# Substitutions in a minibinder against a Kingella gp18 domain protein

The target is the cyanophage baseplate Pam3 plug gp18 domain-containing protein from Kingella.

Target sequence, possibly a single domain: MLALTLADANDFVIEAELDGAEYALHFAWNDENSYWALGLENADGVMQFEGLRICPNVDILAGLRYLDVPQGVLFCDGEPDRMAFVDERAQMIYAGADDVFV

Starting binder sequence: DNDEVRIFKSKDGKTAYMLAEKNGVPIFIKWDIEKNSIIVFDEYGEPVKEYSDLSEKELDEVFKKYLGLDYEEIMKVLKQ

Modelled complex:
């Protein structure tokens, strides 16, 4: 499992290598409705989705695997309020190909 | 083709996560191993059931109910 390193900003992009492929993850705080919106670019810089509300404790990529996205599980552990990532009360976690299946 | 249960554990070994589909509906389970507590989340990330102070037999019942696996199957996976 990989915990993503996030920035202390209302808008930021991180680059992450997930299962050997490079992605850009866009995080934007929606202050009006109090949630983080997620976007994802593939390795060619092509936006696969954007504006997806990050909910805790779900498989965020479920139903999106027809796109060029990582095939593992991306989820948020903890409630993702504005300061939750900075305060380490929530984490964005990726569980990839090396994680256990049954 | 077949549904899989995905099981993974935190680095400190104190939390296990189990993801499955039941009748096409995703289920997310967080197990605090030290406290023997389980929270079951629906497809929207909302807690729909919470268990605390579970015995091994009760854990077995919960895993069978939501995952179709018994306690020994899950522990075999997690002890690797």
């Amino acid at each position: 499992m990989l915990a993503l390193t996030l920035a202390d900003a209302n808008d930021f992009v991180i680059e992450a290598e997930l299962d050997g492929a490079e992605y850009a993850l866009h995080f934007a705080w929606n202050d009006e409705n109090s949630y983080w919106a997620l976007g994802l670019e593939n390795a060619d810089g092509v936006m696969q989705f954007e504006g997806l509300r990050i909910c805790p404790n779900v498989d965020i990529l479920a139903g999106l695997r027809y796109l060029d996205v990582p095939q593992g599980v991306l989820f948020c552990d903890g409630e993702p309020d504005r300061m939750a990532f900075v305060d380490e009360r929530a984490q964005m976690i990726y569980a990839g190909a090396d994680d256990v299946f049954v | 083709d077949n549904d899989e249960v995905r099981i993974f554990k935190s680095k400190d070994g104190k939390t296990a996560y189990m993801l499955a589909e039941k009748n096409g509906v995703p289920i997310f389970i967080k197990w605090d191993i030290e406290k023997n507590s389980i929270i079951v989340f629906d497809e929207y990330g909302e807690p729909v059931k919470e268990y605390s102070d579970l015995s091994e037999k009760e854990l077995d019942e919960v895993f069978k109910k939501y995952l179709g696996l018994d306690y020994e199957e899950i522990m075999k996976v997690l002890k690797q």

All structures and binding effects described here are predicted by computation, not measured.

## F41I

Phe41, on the binder's fourth strand, rests against target Asn57. The predicted effect of F41I is negative, and the starting design remains the reference. Isoleucine still reaches Asn57, so the difference may lie in shape, with a flat ring fitting there better than a branched aliphatic group.

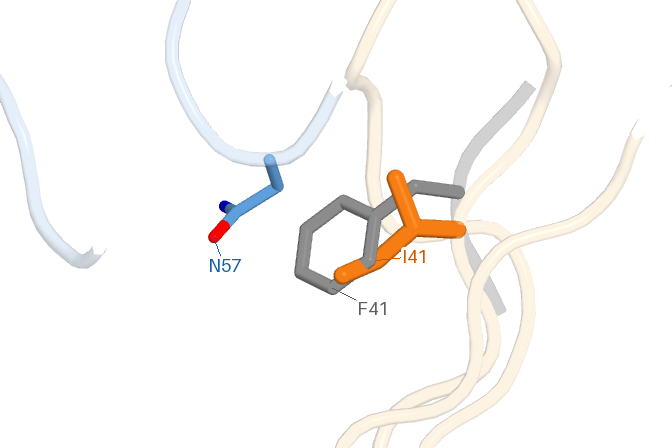
F41I beside target Asn57, with the old side chain in gray, the new one in orange and the target in blue. In every panel, a dashed line is a polar contact in that particular model; the text counts only contacts that most of the models share.

## V5I, K11M and F41T

In the binder, Val5 forms a backbone hydrogen bond with target Val102, Lys11 grazes target Met1, and Phe41 meets target Asn57. With V5I, K11M and F41T, predicted binding is about unchanged, and none is kept. Thr41 hydrogen-bonds to the Asn57 backbone, perhaps offsetting the missing ring. Meanwhile the bond to Val102 disappears, binder Phe8 leaves target Asp99, and binder Tyr17 leaves Met1.

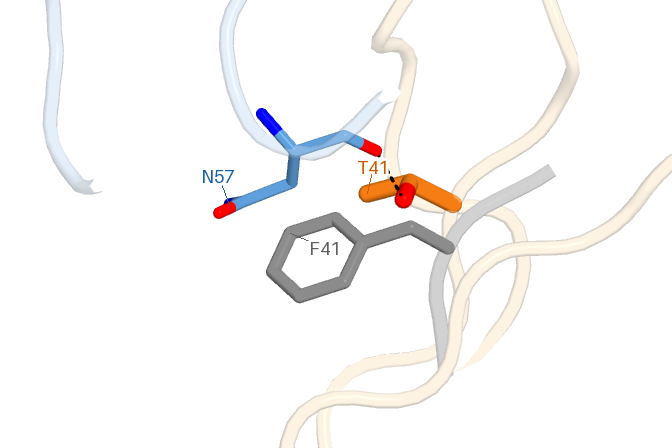
F41T beside target Asn57.

## R6W, E43L and G45W

R6W replaces an arginine lying against target Val73, near the like-charged target Arg65. E43L and G45W alter a loop that skims target Pro56 through Val58. This variant is far inferior by the score and cannot be placed reliably on the target. Added bulk or lost loop flexibility could be responsible, but the substitutions cannot be separated.

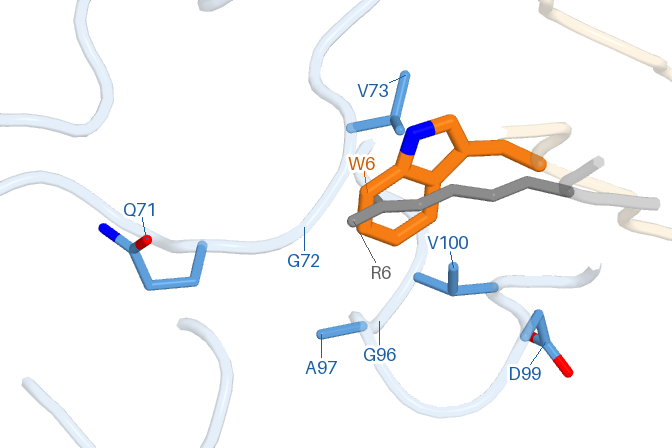
R6W among target Gln71, Gly72, Val73, Gly96, Ala97, Asp99 and Val100.

## I7W

Ile7, on the binder's first strand, contacts target Val102. I7W has an essentially neutral predicted effect and is not retained. Tryptophan instead lies against target Phe101 and shares a backbone hydrogen bond with it, while binder Arg6 gains a salt bridge to target Asp59. The target's tail seems to allow alternative arrangements of similar value.

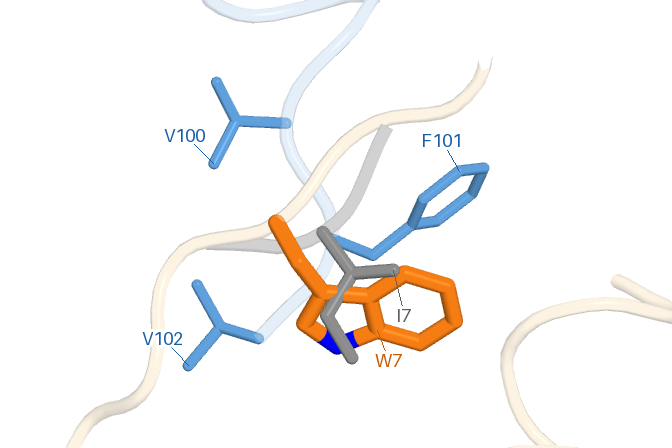
I7W with target Val100, Phe101 and Val102.

## S10K, Y17K and F41S

Binder Tyr17, on the second strand, touches target Met1 and Phe75 and hydrogen-bonds to target Asp77. Y17K is combined with S10K, near Met1, and F41S, opposite target Asn57. The variant is expected to be a much weaker binder, and no dependable bound structure emerges. Removing both aromatic rings plausibly costs more than lysine could recover by pairing with Asp77.

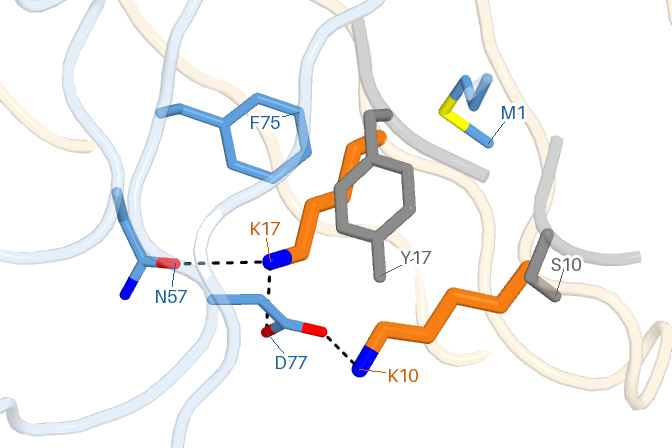
Y17K and S10K with target Met1, Asn57, Phe75 and Asp77.

## F41V

F41V puts a small branched side chain in place of the ring that meets target Asn57. By the score it is inferior, so the reference stands. Valine preserves the contact, as isoleucine does, which suggests that aliphatic contact alone is insufficient. Neither offers phenylalanine's broad face or threonine's hydroxyl.

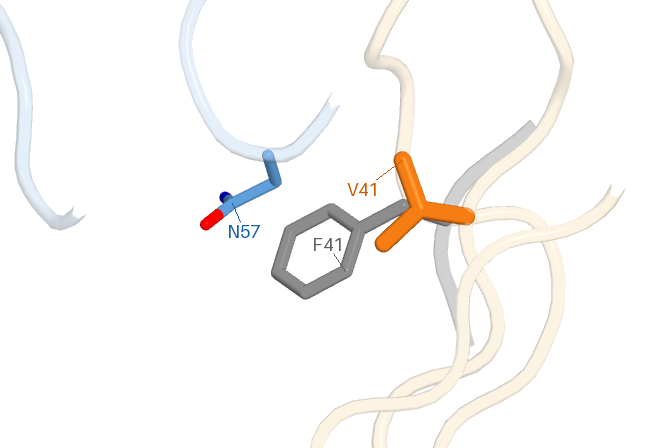
F41V next to target Asn57.

## Y17W

Y17W enlarges the ring that sits against target Met1, Phe75 and Asp77, and removes the hydroxyl bonded to Asp77. The predicted effect is positive, and this variant becomes the reference. Tryptophan loses the hydrogen bond but keeps those neighbors and extends to target Ile93. Wider nonpolar coverage probably outweighs a bond for which water can compete.

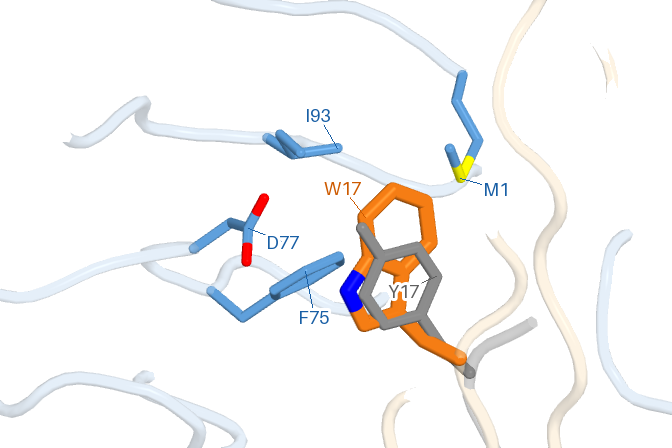
Y17W with target Met1, Phe75, Asp77 and Ile93.

## N23D, F28M and V77A

F28M changes a third-strand residue touching target Asn57 and Phe75, V77A shortens a helix residue touching target Phe101, and N23D affects a loop position without lasting target contact. The variant is about level with the reference by the score and is set aside. Methionine adds contact with target Val58, and binder Gly45 gains a backbone hydrogen bond to Asn57, but alanine hardly reaches Phe101. Gains and losses may cancel.

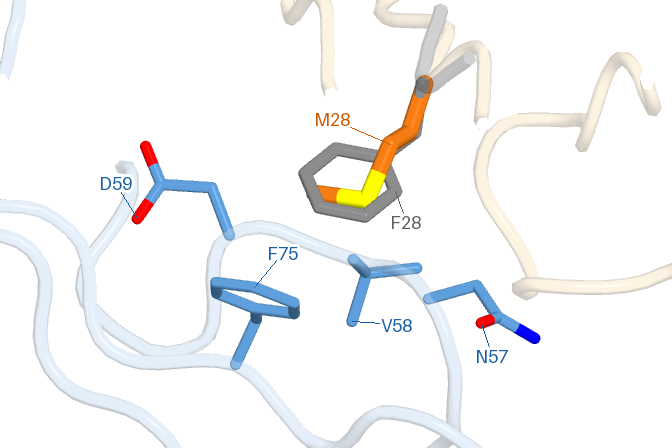
F28M with target Asn57, Val58, Asp59 and Phe75.

## P26Q

Pro26, on the binder's third strand, has no consistent partner on the target. P26Q leaves predicted binding much the same, and the reference is unchanged. Glutamine reaches target Asp59, but this contact alone apparently adds little.

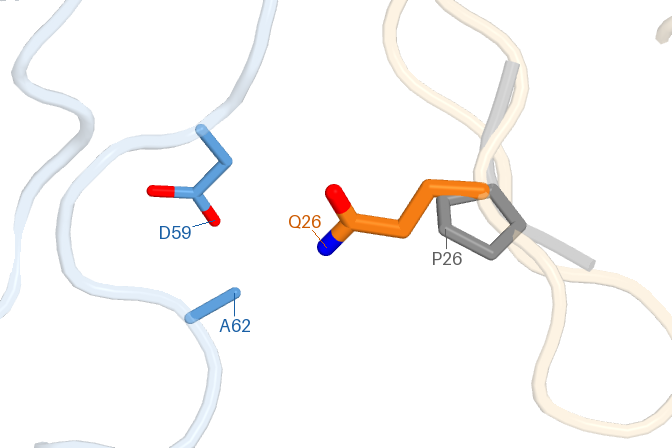
P26Q near target Asp59 and Ala62.

## F8V, W17A and F28H

Phe8, on the binder's first strand, nestles among target Met1, Val73, Ala95 and Asp99, while binder Trp17 and Phe28 both contact target Phe75. Together, F8V, W17A and F28H have a strongly negative predicted effect. Valine loses Asp99, alanine makes no sustained contact, and histidine gives up Phe75, although it hydrogen-bonds to the backbone of target Asn57. The likely cause is the combined loss of hydrophobic packing.

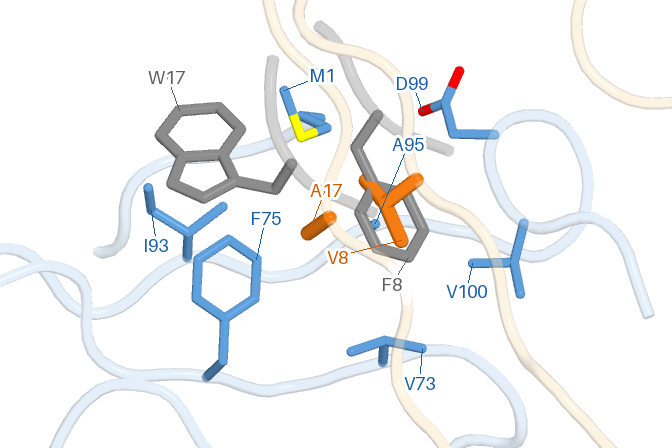
F8V and W17A with target Met1, Val73, Phe75, Ile93, Ala95, Asp99 and Val100.

## W17Y, F28M and V77A

W17Y removes the indole that reaches target Ile93, accompanied by F28M beside target Phe75 and V77A beside target Phe101. A weaker binder is expected, and the variant is dropped. Tyrosine recovers its hydrogen bond to target Asp77 but falls short of Ile93. Because the other two substitutions also appear in a neutral variant, the loss probably comes from giving up tryptophan.

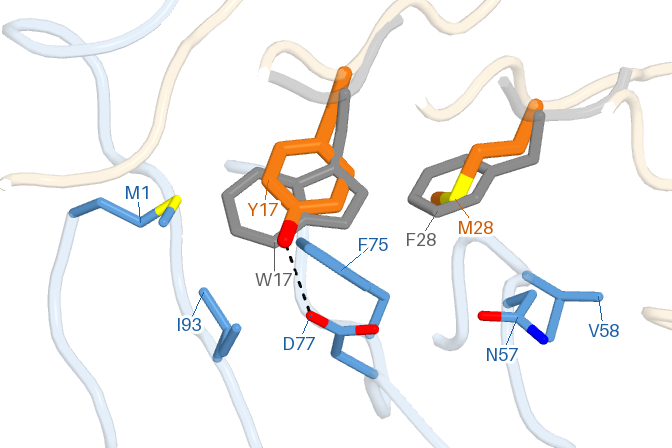
W17Y and F28M with target Met1, Asn57, Val58, Phe75, Asp77 and Ile93.

## V25I, P26Q and F28M

V25I, P26Q and F28M all fall on the binder's third strand. Of the old residues, only Phe28 steadily engages the target, at Asn57 and Phe75. The combination is superior by the score and becomes the reference.

Methionine keeps both contacts, glutamine brushes target Asp59 and Ala62, and isoleucine finds no regular partner. Binder Gly45 gains a backbone hydrogen bond to Asn57. Since P26Q alone is neutral, as is F28M in another combination, the gain may reflect a joint adjustment of the sheet; the contacts do not single out a cause.

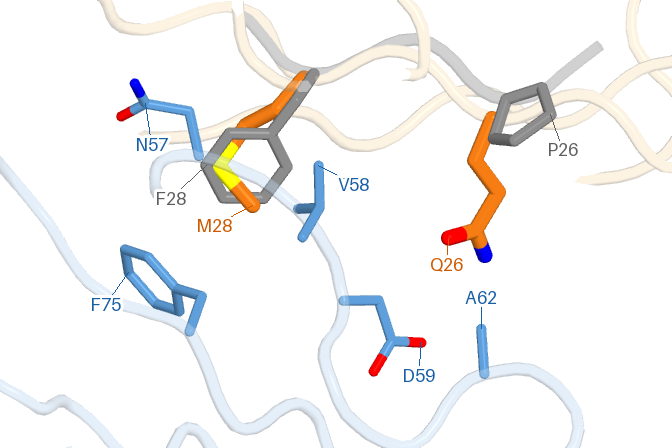
F28M and P26Q with target Asn57, Val58, Asp59, Ala62 and Phe75.

## F8Y, K11E and V77A

F8Y adds a hydroxyl to a ring now surrounded by target Met1, Val73, Phe75, Ala95 and Asp99. It comes with K11E, at the fringe of Met1, and V77A, opposite target Phe101. The predicted effect is negative, leaving the reference in place. Tyrosine picks up target Val100 but loses Phe75, and alanine retains only a glancing contact with Phe101. Either loss could contribute, as could the charge reversal.

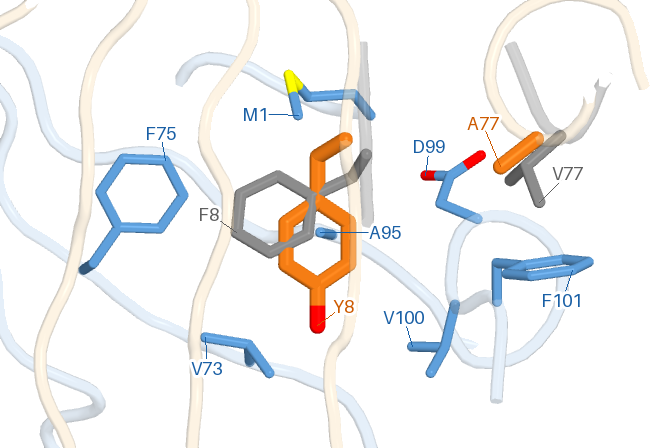
F8Y and V77A with target Met1, Val73, Phe75, Ala95, Asp99, Val100 and Phe101.

## R6L, F8R and F41W

Binder Arg6 forms a salt bridge with target Asp59 and lies along target Val73 and Val100. R6L is joined by F8R, at the patch around target Phe75, and F41W, opposite target Asn57. The result is expected to be a far weaker binder, with no credible binding geometry. Burying a charge in the largely nonpolar site of binder Phe8 is a plausible cause, though it is not tested alone.

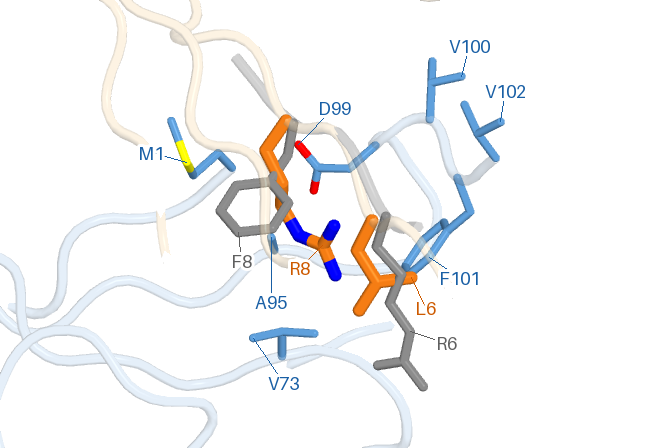
F8R and R6L with target Met1, Val73, Ala95 and Asp99 through Val102.

## L19V, I27T and E43Q

L19V trims a second-strand leucine that meets target Asp59 and Val73. I27T changes a residue without stable target contact, and E43Q neutralizes a loop residue at the edge of target Val58. This variant is expected to be a stronger binder and is adopted as the reference.

Valine only skims Asp59. Binder Arg6 loses its salt bridge and settles against target Arg65 and Val102, binder Phe8 exchanges target Met1 for Val100, and binder Trp17 loses target Ile93. These shifts do not clearly explain the gain, but they suggest that neither the salt bridge nor the Ile93 contact is essential.

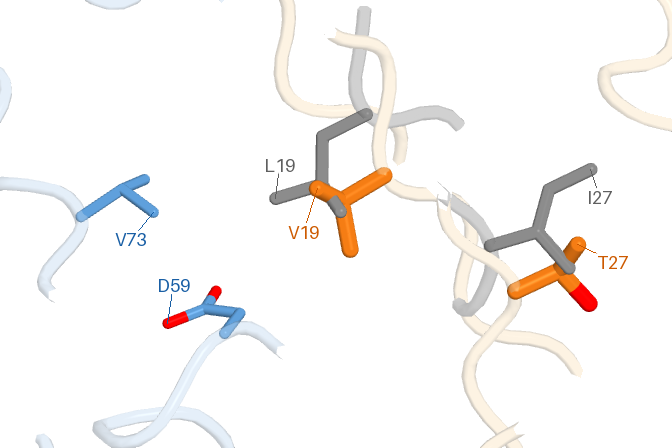
L19V and I27T with target Asp59 and Val73.

## F8Y

Here F8Y is made alone, where phenylalanine contacts target Val73, Phe75, Ala95 and Val100. The variant is far inferior by the score and is discarded. Tyrosine gains target Met1 and Asp99 but again loses Phe75. Binder Trp17 regains target Ile93, while binder Arg6 leaves target Arg65 and Val102, and the backbone hydrogen bond between binder Ile7 and target Phe101 breaks. Accommodating the hydroxyl probably displaces the ring and disturbs the first strand.

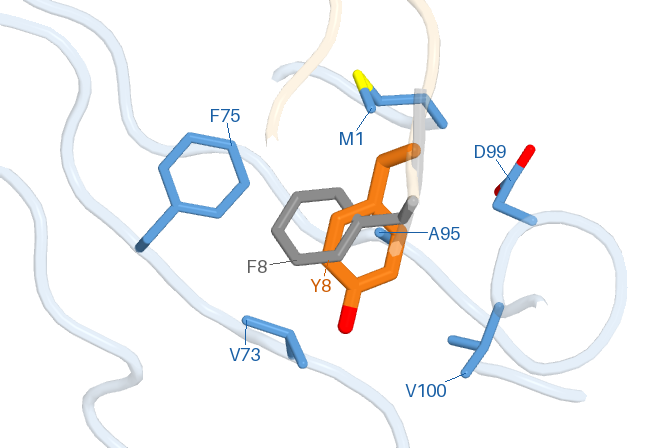
F8Y with target Met1, Val73, Phe75, Ala95, Asp99 and Val100.

## The resulting design and the target's preferences

The best design carries Y17W, L19V, V25I, P26Q, I27T, F28M and E43Q. It is far superior to the start by the score, and its interface is predicted with confidence.

Final binder sequence: DNDEVRIFKSKDGKTAWMVAEKNGIQTMIKWDIEKNSIIVFDQYGEPVKEYSDLSEKELDEVFKKYLGLDYEEIMKVLKQ

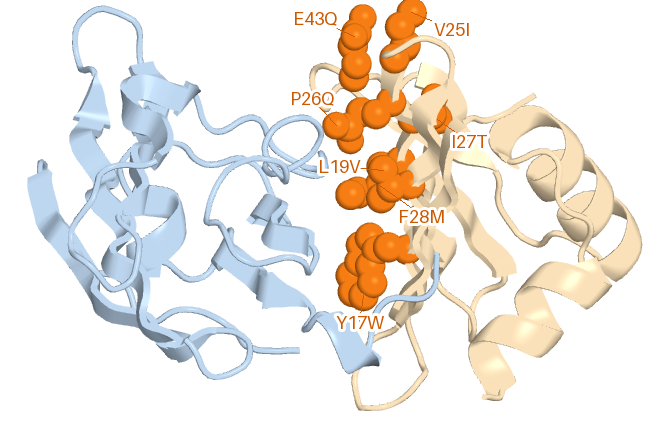
The whole final complex, with the target in pale blue, the binder in pale orange and side chains that differ from the start as orange spheres.

The predictions favor hydrophobic coverage of target Phe75 and its surroundings by binder positions 8, 17 and 28. Position 8 does best with phenylalanine, position 17 prefers tryptophan to tyrosine, and position 28 accepts methionine or phenylalanine. Against target Asn57, binder Phe41 is favored over isoleucine or valine, although threonine may be tolerated.

Around this center, the modelled binder holds target Phe101 through the backbone of Ile7 and contacts from Val77 and Gln80. Binder Arg6 lies across target Val73, Val100 and Val102, binder Lys30 pairs with target Asp77, and binder Gln26 hydrogen-bonds to the backbone of target Asp59. The substitutions at binder positions 25, 26 and 28 are favored only as a group, as are those at 19, 27 and 43.

The predictions argue most directly against a hydroxyl on the ring at position 8. Less directly, they disfavor a charge there, small or charged residues at position 17, and tryptophans introduced together at positions 6 and 45.